The target was a GCN5-related N-acetyltransferase from Eubacteriales.

Target sequence: MITGYYISKDKSKLQMDMVKDLLKQTYWAADRPEETIIKSIQNSMCYGIFENNGTQVGFARIITDYATTYYLCDVIIDKKHRANGLGKALIEFVTNDVDLKNLRGLLLTKDAHGLYKQYGFEREREKFMQKPILL

Starting minibinder sequence: NYLSLDFRYEGDDLVALIYEKTPNNETLKLLRFPKKDLSEEEKKKIKEIKKEYGKFKSAEELSKYIIEKLN

Structure prediction before any mutation:
């Protein structure tokens, strides 16, 4: 069976119900309020992954100043569409983006180190610090 | 307007990657064909596609041509 997808950075193509459903599949953003999702999209570069019929099946978000550094986050592909090469295609599209390719790239990953290493990311062992959200 | 085309294997599947850049848009199409081994006829078709793809005006037209040729 032939399967076709496309990746676009046009935020007008994002389907908010689908973005919310995709984020619910993550361990870090499952309960993110809709107003927070909207604000984050408004202030970020975003990528959507779509089936050829236009249904959104993936999402990624970039926080950047367009000058020094980008932070790749909220990378999620719908579980029904995984194992189709979409993760690799997305990271290739991101790392070759003319707005990003000459910037320092940062990300956090639980279990995808091998994927990101193929695209030039290196595991940092010493310098990362975070302040957790406290309730 | 700009098109580029790449074929590669991901596991047992042949994957066509079609990159399109226009002044207002930038997209990557991914077509996946379950073709573990290519026949000599299919290899010739892929060579023809790589030779002719520059004649197409859009990723959508090119994707339809590739599907027709390889399906």
């Amino acid at each position: 069976m032939i399967t076709g997808y496309y990746i676009s950075k046009d935020k007008s193509k994002l389907q908010m119900d689908m973005v919310k459903d995709l984020l619910k599949q993550t361990y870090w953003a499952a309960d993110r309020p809709e107003e927070t999702i909207i604000k984050s999209i408004q202030n970020s570069m975003c990528y959507g992954i779509f089936e050829n019929n236009g249904t959104q099946v993936g999402f990624a978000r970039i926080i950047t100043d367009y000058a020094t550094t980008y932070y790749l986050c909220d990378v999620i592909i719908d579980k029904k569409h995984r194992a189709n090469g979409l993760g690799k295609a997305l990271i290739e599209f991101v790392t070759n983006d003319v707005d990003l390719k000459n910037l320092r790239g940062l990300l956090l990953t639980k279990d995808a180190h091998g994927l990101y290493k193929q695209y030039g990311f290196e595991r940092e062992r010493e310098k990362f610090m975070q302040k957790p959200i406290l309730l | 307007n700009y098109l580029s085309l790449d074929f590669r294997y991901e596991g047992d599947d042949l994957v066509a990657l079609i990159y399109e850049k226009t002044p207002n848009n930038e997209t990557l199409k991914l077509l996946r064909f379950p073709k573990k081994d290519l026949s000599e006829e299919e290899k010739k078709k892929i060579k023809e596609i790589k030779k002719e793809y520059g004649k197409f005006k859009s990723a959508e037209e090119l994707s339809k041509y590739i599907i027709e040729k390889l399906n």

All structures and binding effects described here came from computation rather than measurement.

## Trial 1: N71→V

N71→V, at the binder's C-terminus, was computed to be neutral. Valine rested against target I2 just as asparagine had, so a more hydrophobic side chain seemed to add little here. The starting design remained the current lead.

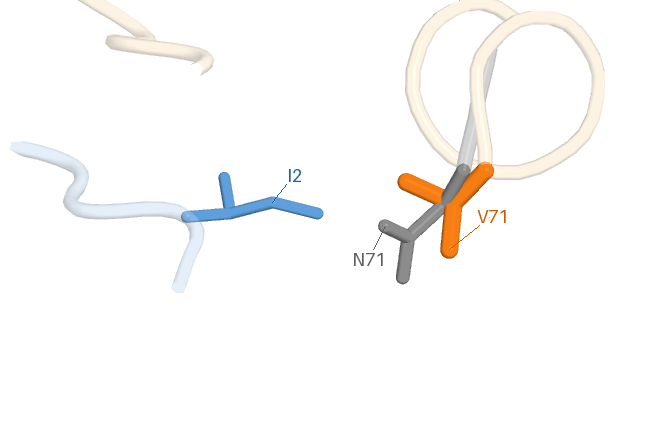
N71→V beside target I2, with the old side chain gray, the new one orange and target residues blue. Throughout, dashed lines are the polar contacts of just the one model drawn; the discussion ignores those that don't recur across predictions.

## Trial 2: E26→L

On the binder's third strand, E26→L was computed to be unfavorable. The glutamate had formed a salt bridge with target K9 and lain against target F93, close to the similarly charged target D97. The variant could not be placed reliably on the target. Losing the charge pair may have outweighed any hydrophobic benefit.

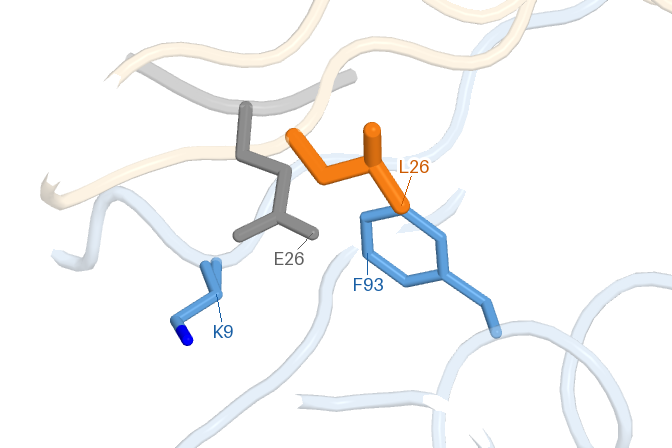
E26→L laid onto the earlier design's pose, with target K9 and F93.

## Trial 3: E26→M and K29→R

Together, E26→M and K29→R were computed to be unfavorable, and the binding arrangement became uncertain. Binder K29 had leaned on target Y6 and hydrogen-bonded to target N52, roles arginine could in principle fill. Methionine, like leucine, could not form a salt bridge with target K9, a plausible cause, though neither change was isolated.

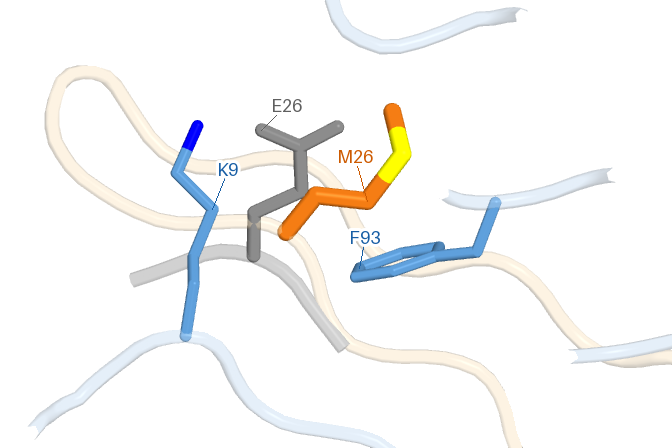
E26→M laid onto the earlier design's pose, with target K9 and F93.

## Trial 4: K29→A

The computed effect of K29→A was negligible. Alanine only grazed target Y5 and Y6 and gave up the hydrogen bond to target N52, while binder R8 no longer sat near the positive target K88. The lysine's contacts appeared dispensable, and the current lead was kept.

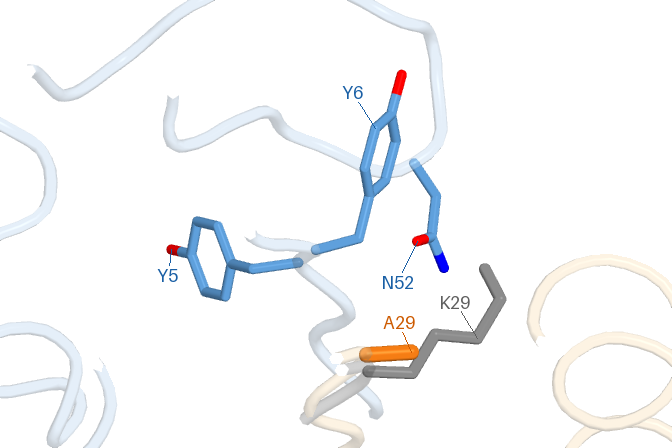
K29→A with target Y5, Y6 and N52.

## Trial 5: L31→A

Trimming the third strand with L31→A was computed to be unfavorable, leaving no dependable model of the complex. The leucine had made only glancing contact with target T3 and G4, so its interface contacts did not explain the loss.

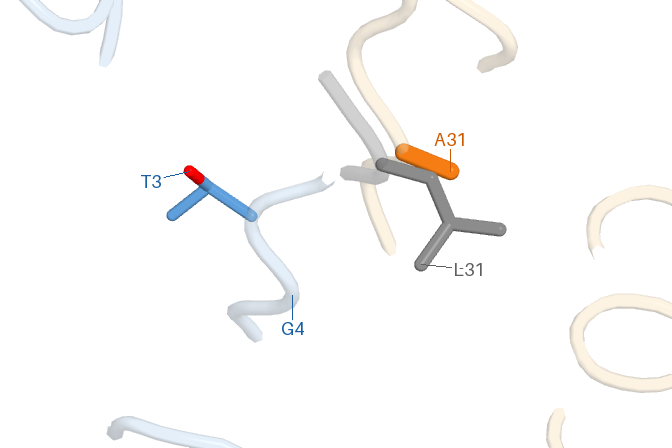
L31→A with target T3 and G4.

## Trial 6: L30→K

L30→K was computed to be unfavorable. Binder L30 had paired its backbone with target Y5, helping join the third strand to the target's strand. With lysine, the binder's placement was unclear. Since lysine can make the same backbone bond, the likelier problem was a charged side chain in a snug part of the interface.

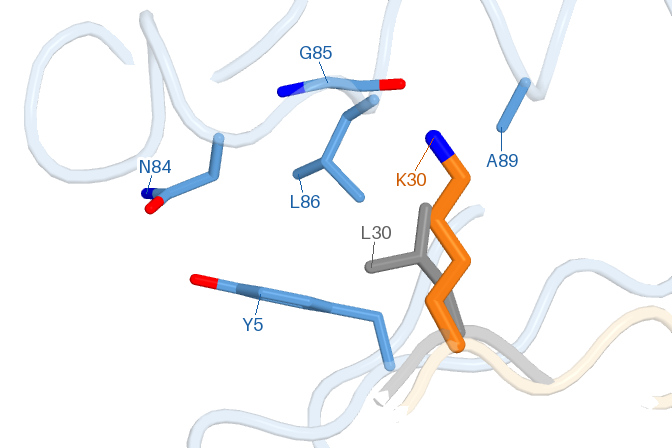
L30→K laid onto the earlier design's pose, with target Y5, N84, G85, L86 and A89.

## Trial 7: R8→A and Y19→S

The combination of R8→A on the first strand and Y19→S on the second was computed to be unfavorable. Binder R8 had formed a salt bridge with target E92, despite the nearby target K88, and binder Y19 had rested on target F93. The short replacements probably could not reach that helix, and no reliable complex emerged. Their individual effects were unresolved.

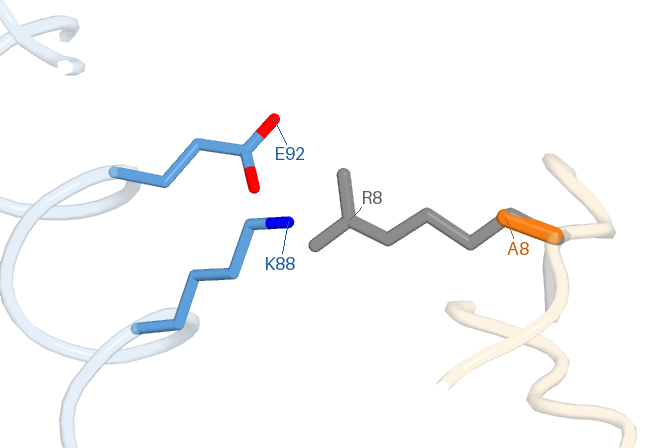
R8→A laid onto the earlier design's pose, with target K88 and E92.

## Trial 8: L31→D

L31→D made little computed difference and was not kept. Aspartate brushed target T3 and G4, as leucine had, and also target N52, while binder L30 gained contact with target I7 and A89. Position 31 apparently did not need to be hydrophobic, leaving the alanine result unexplained.

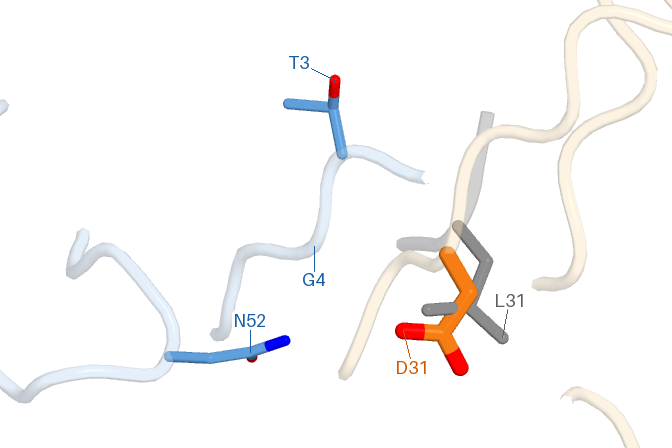
L31→D with target T3, G4 and N52.

## Trial 9: L30→H

Histidine at position 30, L30→H, was computed to be unfavorable. Where leucine had paired its backbone with target Y5, the variant had no well-defined position on the target. Taken with the lysine result, this suggested that polar side chains were poorly suited here.

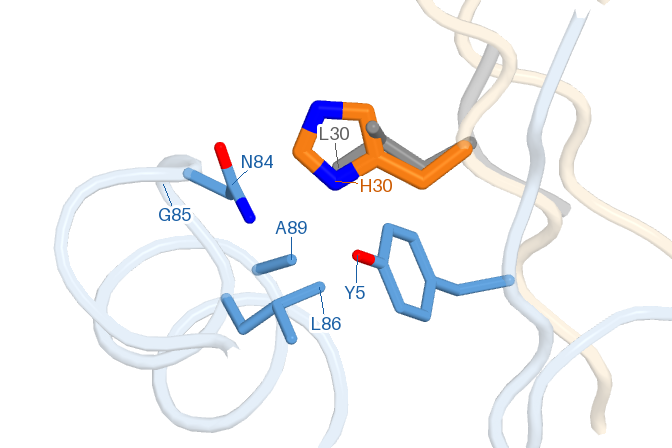
L30→H with target Y5, N84, G85, L86 and A89.

## Trial 10: N25→D

N25→D, early in the third strand, was computed to be strongly favorable. Asparagine had only skimmed target S8. Aspartate hydrogen-bonded to S8 and to the backbone of target K9 and D10, and formed a salt bridge with target K13. A carboxylate suits backbone NH groups and a neighboring lysine, which probably outweighed lying against the negative D10.

Binder E26 also gained a backbone hydrogen bond with target K9, and binder L30 met target I7 and A89, while binder I67 left target I2. This variant became the current lead.

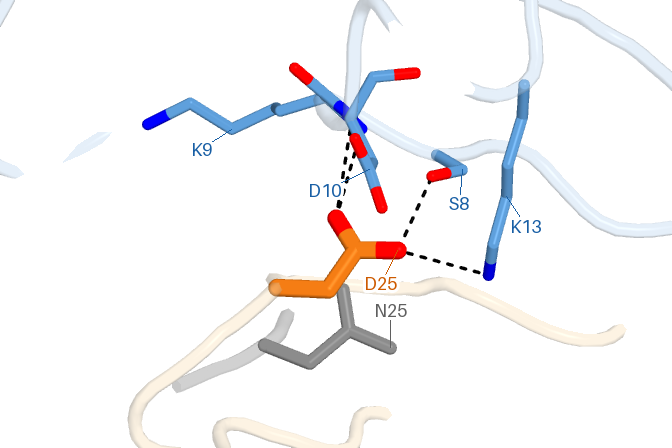
N25→D with target S8, K9, D10 and K13.

## Trial 11: F33→L

Against the new lead, F33→L was computed to be unfavorable. Leucine still touched target I2 from the far end of the third strand, and binder I67 regained contact there. The aromatic ring may have filled the space better, but the contacts showed no clear cause.

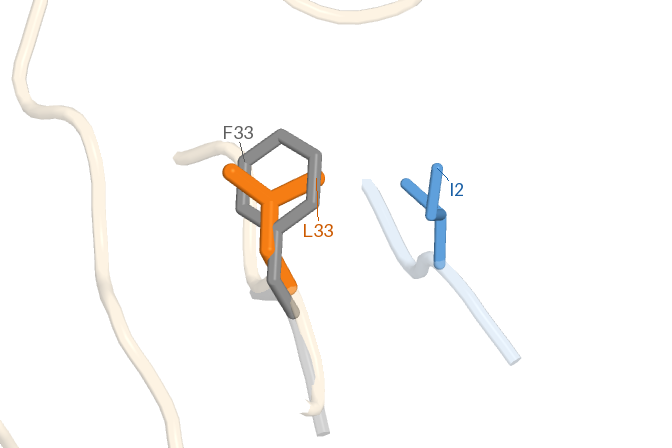
F33→L with target I2.

## Trial 12: E10→Q and E26→D

Making E10→Q and E26→D together was computed to be unfavorable. On the first strand, glutamine stayed peripheral, grazing target N84 as well as G85. Binder D26 kept the salt bridge and backbone bond with target K9, touched target F93 and remained near target D97. However, binder L30 lost contact with target I7 and A89. The strand may have shifted, though neither change could be blamed alone.

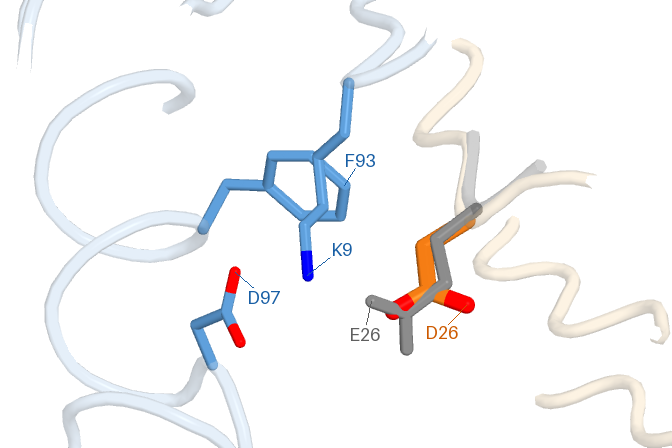
E26→D with target K9, F93 and D97.

## Trial 13: D25→K and L28→M

D25→K with L28→M was computed to be strongly unfavorable. Binder K25 made no lasting contact, abandoning the aspartate's network with target S8, K9, D10 and K13. Binder M28 preserved leucine's backbone bond to target I7 and its contacts with I7 and F93, and added target A89.

Elsewhere, binder E26 lost its backbone bond to target K9, and binder K29 and L30 parted from target Y6 and I7, respectively. New contacts from binder E10 to target G85 and K88, and from binder R32 to target N84, did not compensate. The charge reversal was the likelier cause, although it was not tested alone.

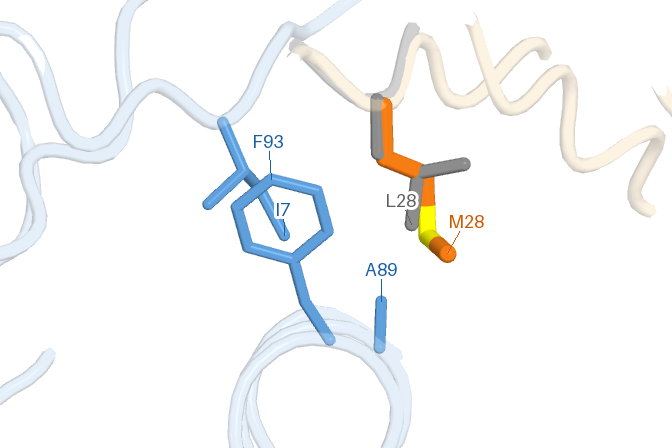
L28→M with target I7, A89 and F93.

## Trial 14: L30→I

The conservative change L30→I was computed to be favorable. Isoleucine kept the backbone bond with target Y5 and the nonpolar contacts with target I7 and A89. Unchanged contacts could not explain the gain, but a β-branched side chain may have suited the strand better while staying hydrophobic. The current lead now carried D25 and I30.

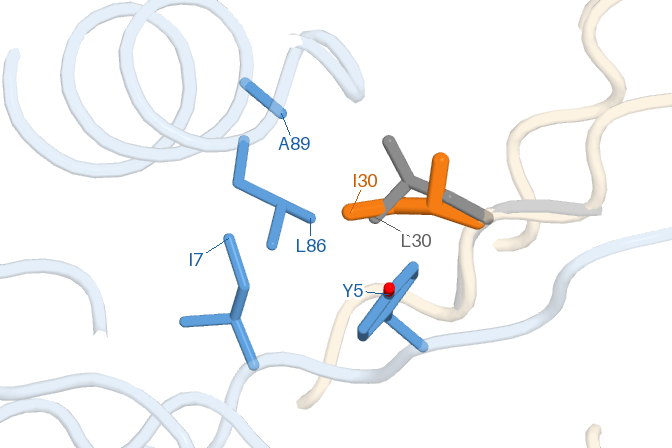
L30→I with target Y5, I7, L86 and A89.

## Trial 15: R8→W

R8→W was computed to be strongly unfavorable. Arginine's salt bridge with target E92 was impossible for tryptophan, and the variant could not be positioned with any certainty. Loss of the charge, the bulk of the ring, or both may have been responsible.

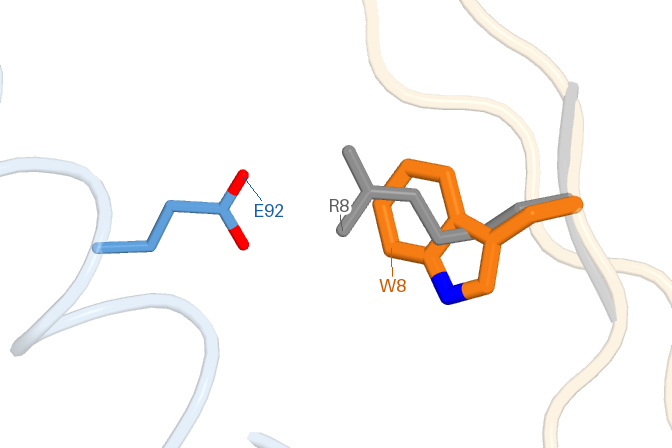
R8→W laid onto the earlier design's pose, with target E92.

## Trial 16: F33→P and P34→R

The neighboring changes F33→P and P34→R were computed to be strongly unfavorable, yielding no trustworthy complex. Binder F33 and P34 had covered target I2 and M1, respectively. Proline at 33 could have distorted the strand, and arginine was a doubtful partner for methionine, but the two effects were not separated.

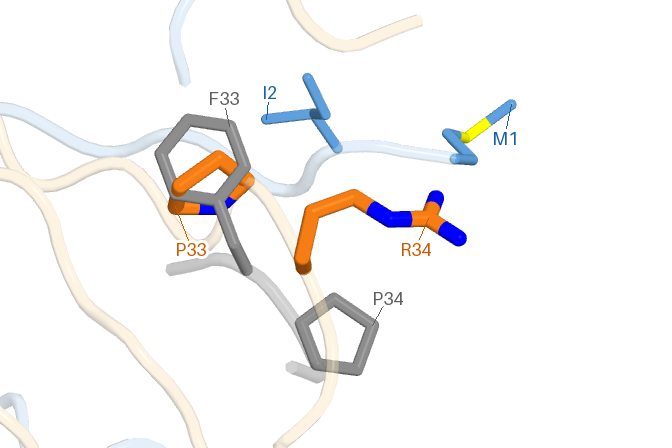
F33→P and P34→R with target M1 and I2.

## Trial 17: P34→L

For P34→L, the computed outcome was essentially unchanged. Proline had rested against target M1, whereas leucine found no consistent partner. That contact at the target's N-terminus therefore seemed to contribute little. The current lead retained P34.

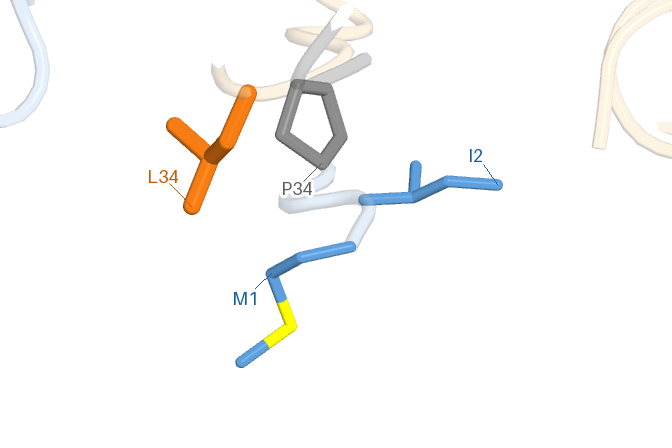
P34→L with target M1 and I2.

## Trial 18: K29→R and L62→V

Paired with L62→V in the binder's second helix, K29→R was computed to be favorable. In the current lead, binder K29 had touched target Y6 without bonding to target N52. Arginine kept the former contact and made that hydrogen bond, perhaps through its longer reach, while binder L28 lost its side-chain contact with target I7.

Neither leucine nor valine at 62 steadily touched the target, so any effect there was presumably indirect. Credit could not be divided, and both changes entered the current lead.

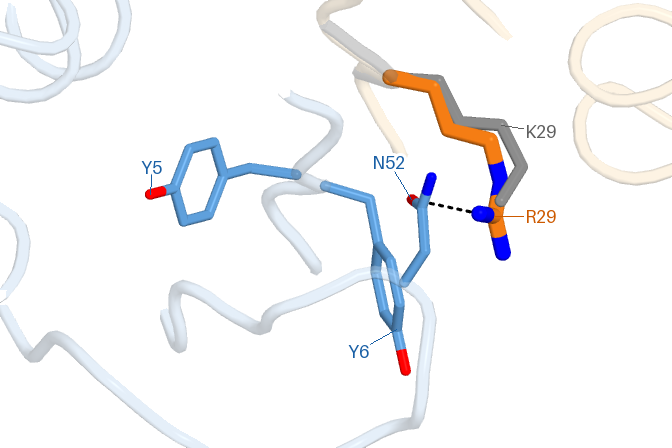
K29→R with target Y5, Y6 and N52.

## Trial 19: T27→E and R29→V

On the third strand, T27→E plus R29→V was computed to be strongly unfavorable. Threonine had sat against target S8, whereas glutamate touched target Y6 and formed a salt bridge with target K13. Valine kept contact with Y6 but lost the hydrogen bond to target N52. Binder L28 regained target I7, and binder E26 lost target F93.

Because alanine had been tolerated at 29, the missing hydrogen bond seemed an insufficient explanation. Binder E27 may have competed with binder D25 for target K13, but neither change was isolated.

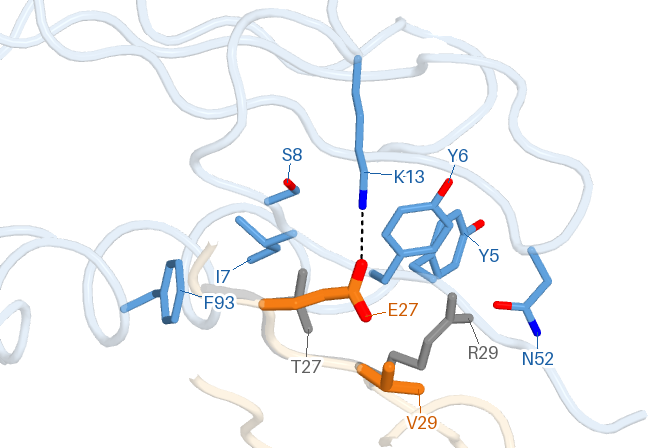
T27→E and R29→V with target Y5, Y6, I7, S8, K13, N52 and F93.

## The final design

The best design was the current lead from trial 18, carrying N25→D, K29→R, L30→I and L62→V. It was computed to be far more favorable than the start, with a confidently predicted interface.

Final sequence: NYLSLDFRYEGDDLVALIYEKTPNDETLRILRFPKKDLSEEEKKKIKEIKKEYGKFKSAEEVSKYIIEKLN

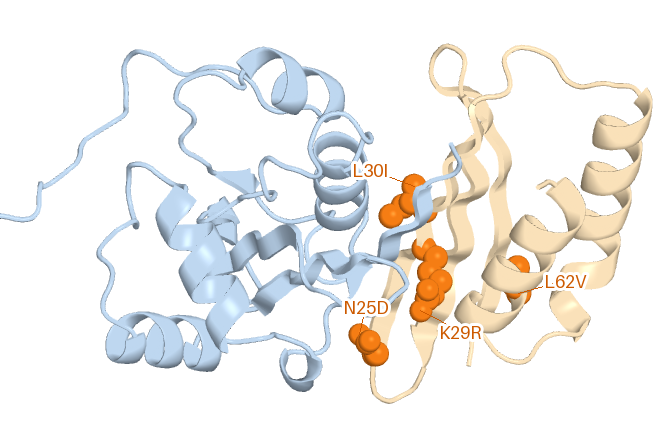
The whole final complex, with the target pale blue, the binder pale orange and side chains that differ from the start as orange spheres.

## What the target wanted from a binder

The predictions favored a binder strand running along the target's N-terminal strand, with backbone bonds from binder positions 26, 28, 30 and 32 to target K9, I7, Y5 and T3. The clearest gain came from aspartate at binder 25, engaging target S8, K13 and the K9–D10 backbone. Glutamate was preferred at 26, facing target K9, and arginine at 8, facing target E92.

Among the nonpolar contacts, the predictions favored isoleucine at binder 30 against target I7 and A89, and phenylalanine at 33 against target I2. Binder Y19 and L28 covered target F93, though neither was changed alone. Arginine at 29 suited target Y6 and N52, but improved the design only in company with V62. Binder positions 34 and 71 tolerated the hydrophobic replacements tried alone.

The predictions argued against lysine or histidine at binder 30, hydrophobic replacements at 26, tryptophan at 8, alanine at 31 and leucine at 33. They also strongly disfavored the binder pairs K25 with M28, P33 with R34, and E27 with V29, the last despite its new salt bridge.